The target is the thioredoxin domain of DnaJ homolog subfamily C member 10 from Xenopus laevis.

Target sequence: HVITLGPTNFPGKDRDTWLVDFFAPWCPPCRALLPELRIASKRLFGQIKFGTLDCTIHEGLCNMHNIRAYPTTVVFNHSNIHEYAGHNNAEEILEFIEDL

Starting nanobody (VHH), numbered sequentially along the chain: EVQLVESGGGLVQPGGSLTLSCAASGFTFSINMMAWYRQAPGKKRELVAGINSEGRTYYMDSVKGRFTISRDNAKNSVYLQMNSLRAEDTAVYYCATMLRVGSSNPRSRSYLILWGQGTLVTVSS

The two are predicted to dock like this:
């Protein structure tokens, strides 16, 4: 349910809403977030797509999105982009998405 | 009024070159990232190249070494130099930026993608 993203499948190519986790593999908070994303992705299956993007592999793409810390969670809803600034747990992420 | 206006598209033979321009107005250009996207007929829009406010660049793999993005903050403009053009580069090319907008949610930073009208590049083979 959580898709590994790269330049070829990054959001902006379709009409779907995406939640993207920008991460680095050596980052302990990033590793703690992944199970929470899996929980949230199951709850929103069919409504929102979930993906992860490894910024150590795709540094340029992360830089152009002004990603300066890991993890950074961003919702891409067509032209509307919402960076999440709350706690990294499934319930708060779901609440954030519902409030959009 | 916030605006992005592309120019420089046209018909070119394979192996040829074009320079696309995008003139920006109505926002603080120097602090915003700028990007070029393209959309071929029947396909989804894809990110081609980007440049952040510090001048760091991104290119999709298929255009690396052939395309160069640059910006001129004094002219509020971003450019895409396209060399060694191929038939698969045929598309409408769009200039884009992300503008910070107001948010009622203190746990959110919200942005709006602003798009230009597009400029057509046709590579005939």
């Amino acid at each position: 349910h959580v898709i590994t993203l790269g330049p070829t499948n990054f959001p902006g190519k379709d009409r779907d809403t995406w939640l993207v986790d920008f991460f680095a593999p050596w980052c302990p908070p990033c590793r703690a977030l992944l199970p929470e994303l899996r929980i949230a992705s199951k709850r929103l299956f069919g409504q929102i797509k979930f993906g992860t993007l490894d910024c150590t592999i795709h540094e340029g793409l992360c830089n152009m999105h002004n990603i300066r810390a890991y993890p950074t969670t961003v919702v891409f809803n067509h032209s509307n982009i919402h960076e999440y600034a709350g706690h990294n747990n499934a319930e708060e992420i779901l609440e954030f998405i519902e409030d959009l | 009024e916030v605006q992005l206006v592309e120019s420089g598209g046209g018909l070119v033979q394979p192996g040829g070159s074009l320079t696309l321009s995008c003139a920006a107005s109505g926002f603080t250009f120097s602090i915003n990232m700028m990007a070029w996207y393209r959309q071929a007929p029947g396909k989804k829009r894809e990110l081609v190249a980007g440049i952040n406010s510090e001048g760091r660049t991104y290119y999709m793999d298929s255009v690396k070494g052939r395309f160069t993005i640059s910006r001129d903050n004094a002219k509020n403009s971003v450019y895409l130099q396209m060399n060694s053009l191929r038939a698969e580069d045929t598309a409408v090319y769009y200039c884009a930026t992300m503008l910070r907008v107001g948010s009622s949610n203190p746990r959110s930073r919200s942005y709006l993608i602003l798009w230009g009208q597009g400029t057509l590049v046709t590579v005939s083979s």

Nothing here is measured in an assay: every structure and every effect on binding is a model's prediction.

## Mutant 1: I113L

Does I113L, in the binder's CDR3, help or harm binding? It is predicted to help. I113 makes a backbone hydrogen bond with target S79 and rests against both S79 and I81. Leucine keeps the S79 contacts but lets go of I81, while binder S108 comes to lie against target F96. This suggests that the I81 contact is dispensable here and that the loop may settle better without isoleucine. The mutant replaces the starting design as the current lead.

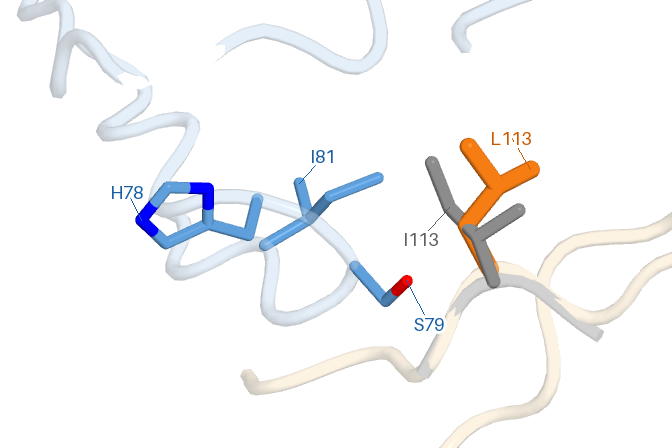
I113L beside target H78, S79 and I81, with the old side chain gray, the new one orange and target residues blue. In every panel, a dashed line is a polar contact in that particular model; the text follows the consensus of the predictions, so the two can differ.

## Mutant 2: E54D

What does E54D, in CDR2, do to complex formation? The complex is predicted to be strongly disfavoured. Binder E54 forms a salt bridge with target R68, and with aspartate the model finds no convincing way to dock the binder. The charge is conserved, so the shorter reach or a changed loop shape may be responsible. The current lead keeps E54.

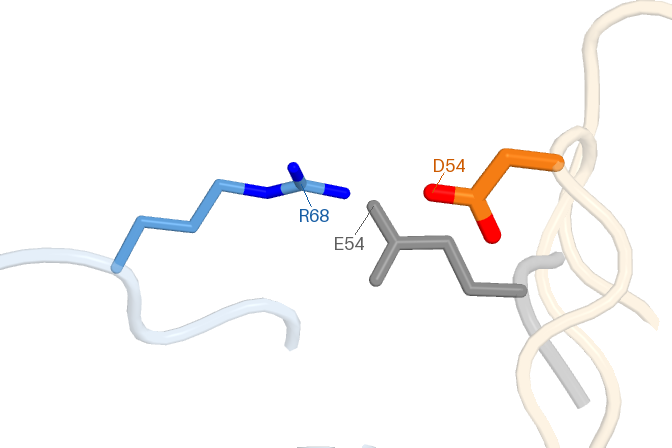
E54D shown with target R68.

## Mutant 3: R109G

Is R109G, in CDR3, expected to enhance or reduce affinity? It is expected to reduce it sharply. Binder R109 holds E83, on a target strand, through a backbone hydrogen bond and a salt bridge. The mutant cannot be placed reliably. Glycine removes the side chain and loosens the backbone, both of which could undermine the pairing, and the edit is dropped.

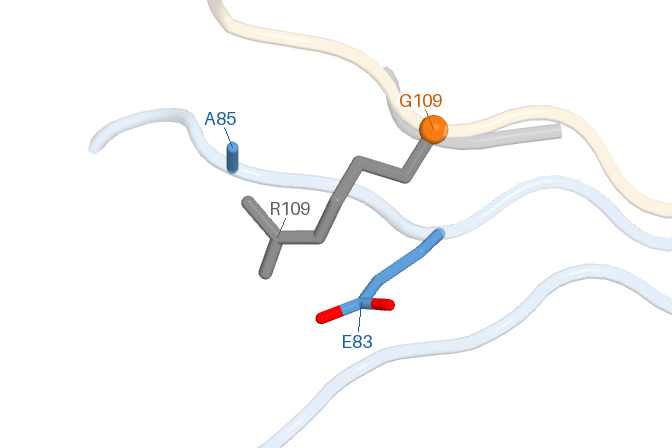
R109G near target E83 and A85.

## Mutant 4: R56S and Y58I

Would you regret ordering the CDR2 pair R56S and Y58I? Probably, as predicted binding gets much worse. Binder R56 only grazes target N63, whereas Y58 lies across G60, L61 and M64 on a target helix. No dependable pose emerges for the mutant. Loss of the broad aromatic ring is a plausible cause, but the effects of the edits cannot be separated. Neither is kept.

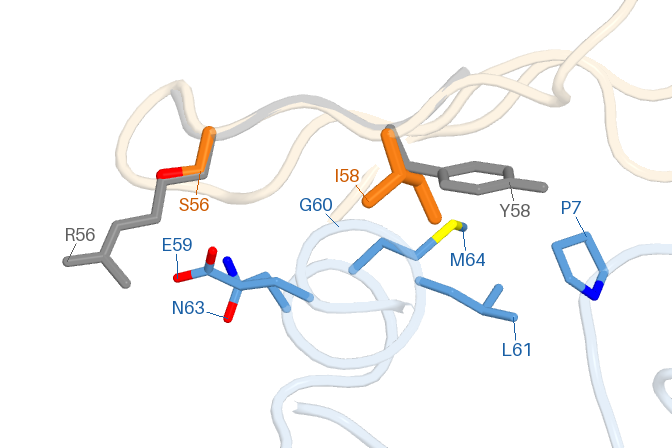
Y58I and R56S laid onto the earlier design's pose, with target P7, E59, G60, L61, N63 and M64.

## Mutant 5: R56K and L112P

Do R56K in CDR2 and L112P in CDR3 help or harm? Together they do great harm to predicted binding. In the current lead, R56 brushes target N63 and L112 leans on target S79; the mutant's placement is uncertain. Position 112 lies between residues that hydrogen-bond to the target's backbone, so proline could distort this stretch, though R56K may also contribute. Both are set aside.

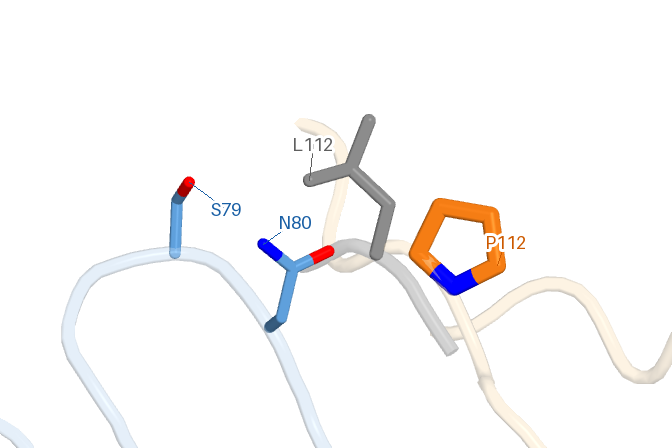
L112P next to target S79 and N80.

## Mutant 6: Y58W

How does Y58W affect complex formation? The model strongly disfavours the complex. The CDR2 tyrosine sits against target G60, L61 and M64, and tryptophan yields no trustworthy arrangement. Being aromatic is apparently insufficient: the larger ring may fit poorly, or the tyrosine hydroxyl may matter. Y58 stays.

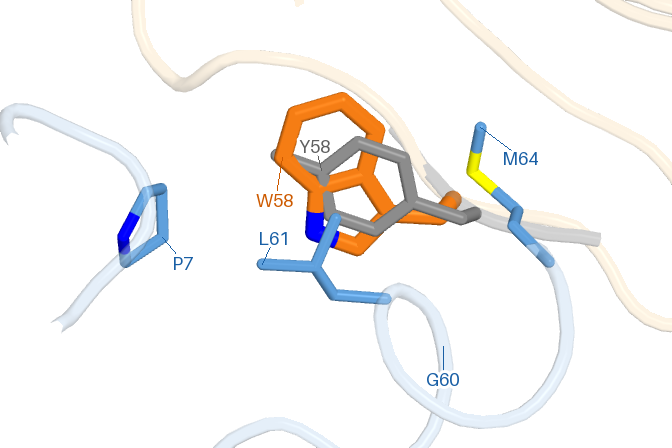
Y58W with target P7, G60, L61 and M64.

## Mutant 7: S110M

Should S110M, in CDR3, raise or lower affinity? It is expected to lower it. Binder S110 hydrogen-bonds to H82 on the target strand, and with methionine the model is unsure where the binder sits. A small polar side chain probably suits this spot better than a long one with no hydroxyl. The current lead is unchanged.

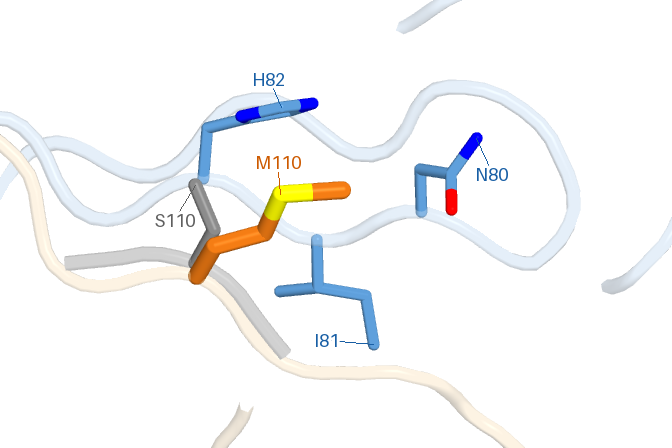
S110M alongside target N80, I81 and H82.

## Mutant 8: L113Q

Is L113Q an edit you would regret ordering? No, it improves predicted binding. Like leucine, glutamine at this CDR3 position touches target S79 and keeps the backbone hydrogen bond to it. Elsewhere, binder W115 loses a contact with target K13. These contacts do not explain the gain, although a polar side chain may be more comfortable beside the serine of a target loop. Q113 enters the current lead.

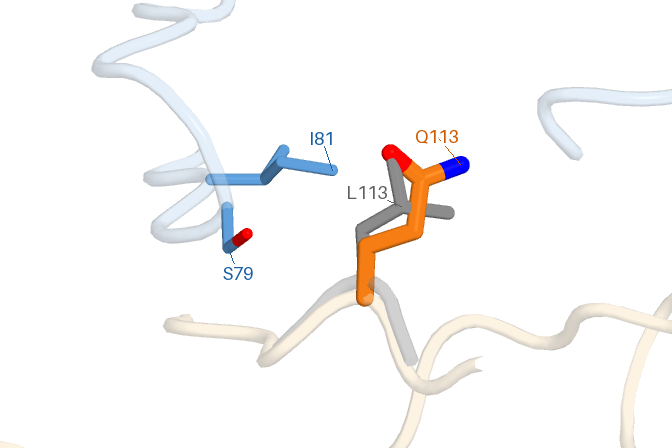
L113Q beside target S79 and I81.

## Mutant 9: N52D and S108P

Is binding helped or harmed by N52D in CDR2 with S108P in CDR3? It is badly harmed, the model predicts. Binder N52 lightly touches target N63 and N66, and S108 rests on target F96. The mutant has no well-defined pose. Either the new negative charge or a proline stiffening the loop next to R109 could be the cause, and neither edit is carried forward.

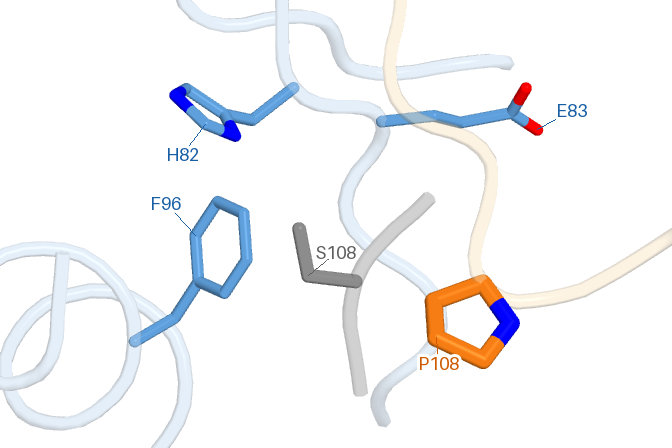
S108P near target H82, E83 and F96.

## Mutant 10: N52L

What happens to complex formation with N52L alone? It is predicted to become far less favourable. Binder N52 makes only glancing contact with target N63 and N66, yet the leucine mutant cannot be docked with confidence. Such faint contacts hardly explain so large a loss; perhaps asparagine helps CDR2 hold its shape. The current lead retains N52.

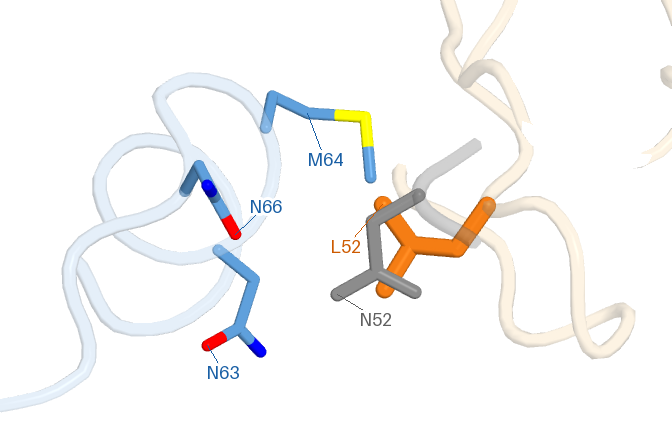
N52L with target N63, M64 and N66.

## Mutant 11: M98F

Is M98F, at the start of CDR3, likely to enhance or reduce affinity? A large reduction is expected. Phenylalanine touches target H65 and I81 just as methionine does, and binder W115 even regains its contact with target K13. The contacts leave the loss unexplained, but a rigid ring may fit this site less well than a flexible chain. M98 remains.

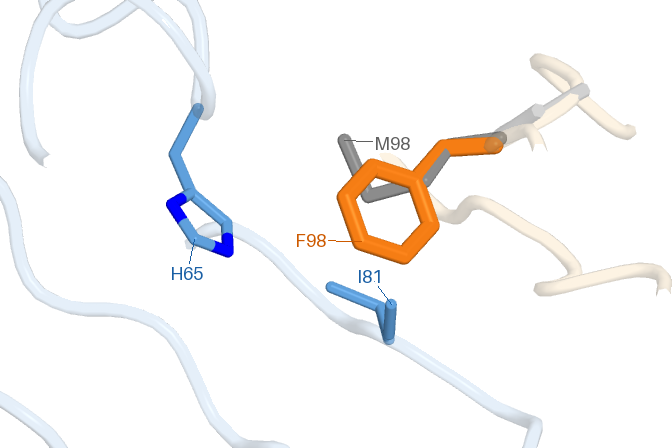
M98F against target H65 and I81.

## Mutant 12: N52Y and R109Q

Would ordering N52Y with R109Q bring regret? Probably, since modelled binding is far weaker. In the current lead, N52 in CDR2 skims target N63 and N66, while R109 in CDR3 lies against target E83 and bonds to its backbone. The mutant gives no reliable complex. Added bulk at 52, lost charge at 109 or both could account for this, and the pair is discarded.

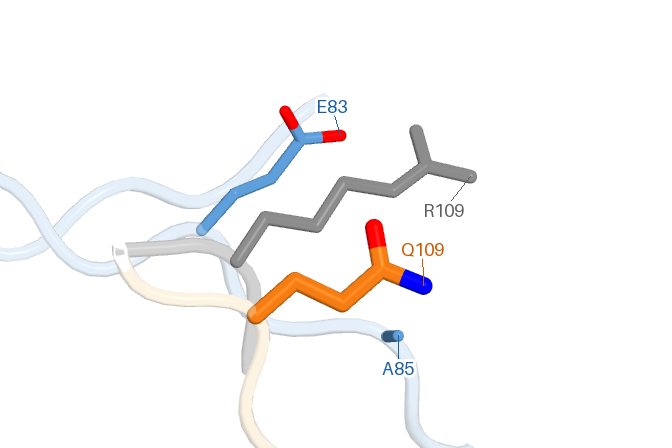
R109Q beside target E83 and A85.

## Mutant 13: R109S

Does R109S on its own help or harm? It harms predicted binding severely. Serine preserves the backbone hydrogen bond with target E83 but loses the packing that arginine makes against that residue. The backbone bond alone therefore seems insufficient, and a long, positive side chain may be what suits this acidic neighbour. The current lead keeps R109.

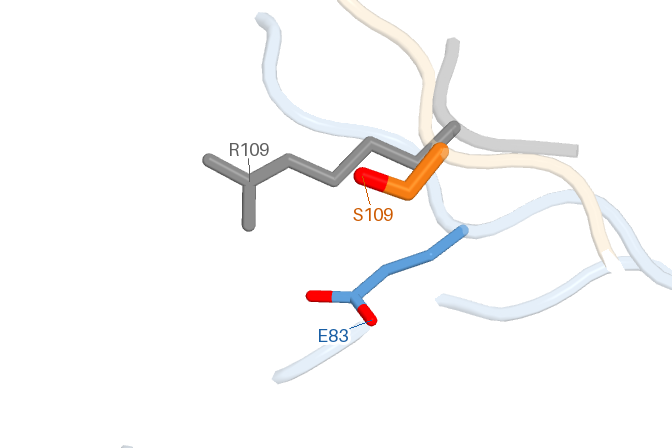
R109S shown with target E83.

## Mutant 14: Y111V

How does the complex fare with Y111V, in CDR3? Its formation is predicted to be heavily disfavoured. Binder Y111 pairs with the backbone of target I81 and also packs against that residue; with valine, no clear pose is found. Valine generally suits strands, so the likelier problem is that it is too small to replace the ring's surface. The edit is not kept.

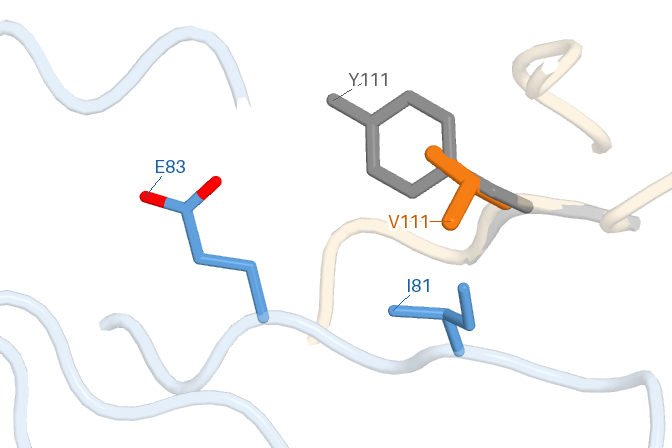
Y111V near target I81 and E83.

## Mutant 15: T57Q

Would T57Q, in CDR2, enhance or reduce affinity? It is expected to do neither. Binder T57 scarcely reaches target G60, and glutamine makes no lasting contact with the target. The position appears peripheral, with little to gain or lose from this swap. The current lead stays as it is.

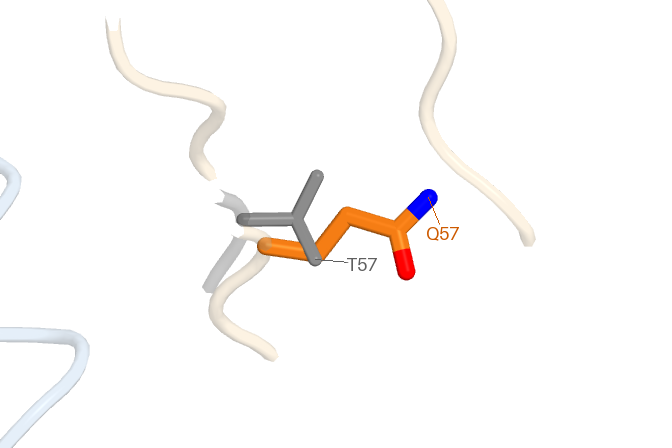
T57Q, with no target residue close enough to draw.

## Mutant 16: M33S and S108V

Would you be sorry to order M33S in CDR1 with S108V in CDR3? No, predicted binding improves greatly. Binder M33 presses on target M64, whereas serine only brushes N63, M64 and N66. At binder position 108, valine keeps the contact with target F96 and adds H82. Meanwhile, binder E54 loses its salt bridge to target R68, and binder Y58 comes away from target L61 and M64.

Valine may supply useful nonpolar surface against the target's rings, and the smaller residue at 33 may let the binder shift. Neither edit is tested alone, so the credit belongs to the pair, and both join the current lead.

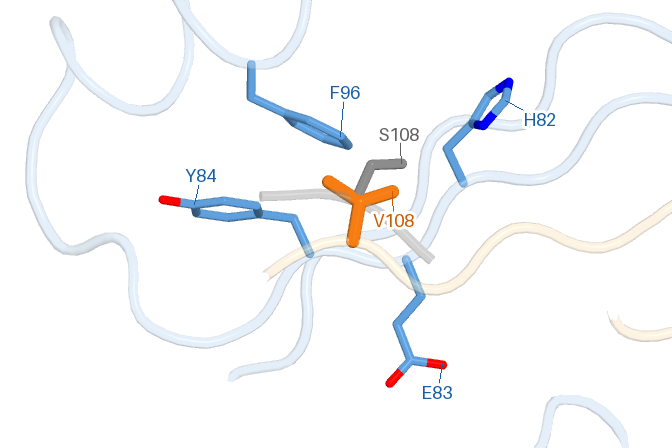
S108V among target H82, E83, Y84 and F96.

## Mutant 17: R109K

Does R109K help or harm? Neither, really, according to the prediction. In the current lead, R109 holds target E83 only by the backbone hydrogen bond. Lysine keeps that bond and adds packing against E83, but brings its positive charge near target R68, and these effects may cancel. Set beside glycine and serine, it supports the idea that length and positive charge matter here. With no gain, R109 stays.

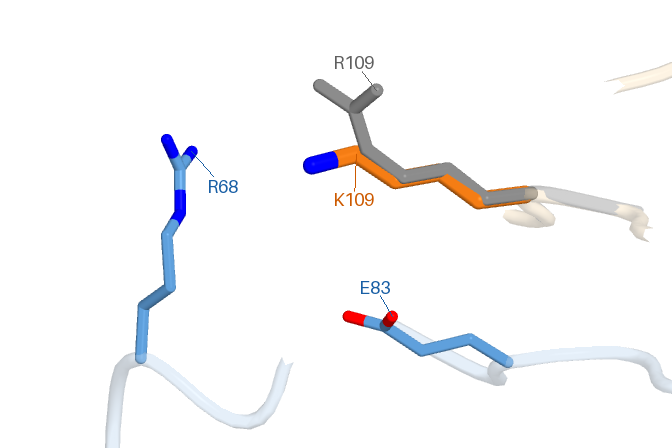
R109K with target R68 and E83.

## Mutant 18: L112K

What does L112K, in CDR3, mean for complex formation? It is predicted to leave it essentially unaffected. Lysine rests on target S79 as leucine does, and binder Y58 recovers its contact with target L61. The hydrocarbon part of lysine can probably stand in for leucine against this loop. The edit is not adopted.

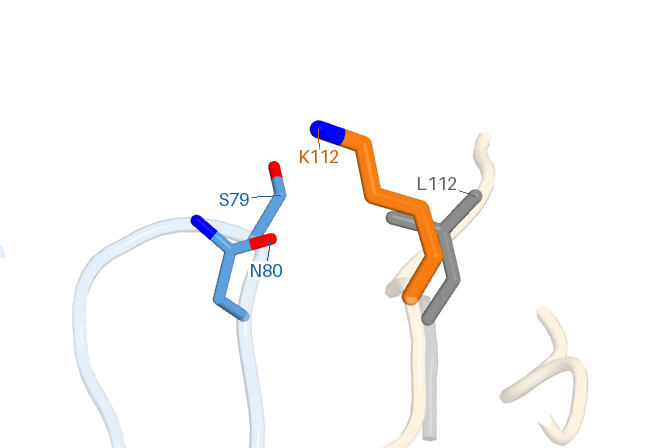
L112K next to target S79 and N80.

## The best design and what the target wants

Mutant 16 is the best of the series. It differs from the start by M33S, S108V and I113Q and is predicted to bind far better, although its modelled interface is only moderately certain.

Final sequence: EVQLVESGGGLVQPGGSLTLSCAASGFTFSINSMAWYRQAPGKKRELVAGINSEGRTYYMDSVKGRFTISRDNAKNSVYLQMNSLRAEDTAVYYCATMLRVGSSNPRVRSYLQLWGQGTLVTVSS

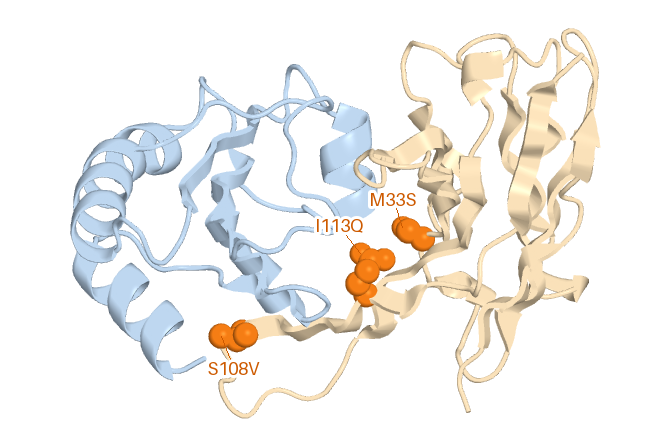
The whole final complex, with the target pale blue, the binder pale orange and side chains that differ from the start as orange spheres.

The predictions favour a binder whose CDR3 runs along the target from S79 to E83, with binder positions 109, 111 and 113 making backbone hydrogen bonds to target E83, I81 and S79, respectively. Along this stretch of the binder they prefer arginine or lysine at 109, a small hydrogen-bonding serine at 110 and tyrosine's ring at 111. Position 112 accepts leucine or lysine, and at 113 glutamine ranks above leucine, which ranks above isoleucine. Flexible M98 suits target H65 and I81, while V108 against target H82 and F96 is favoured in combination with a small serine at 33.

In CDR2, the predictions favour leaving N52, E54 and Y58 alone, even though the best design no longer has the E54 salt bridge and its Y58 packs only against target G60. The framework also takes part: binder K44 forms a salt bridge with target D14, and binder R45 lies against target K13 despite their like charges, though neither position is varied.

The edits to avoid, by these predictions, are those that shrink binder residues 109 or 111, shorten 54, or add bulk at 58, 98 or 110. Proline at 108 or 112 also deserves caution, although each appears only alongside another edit.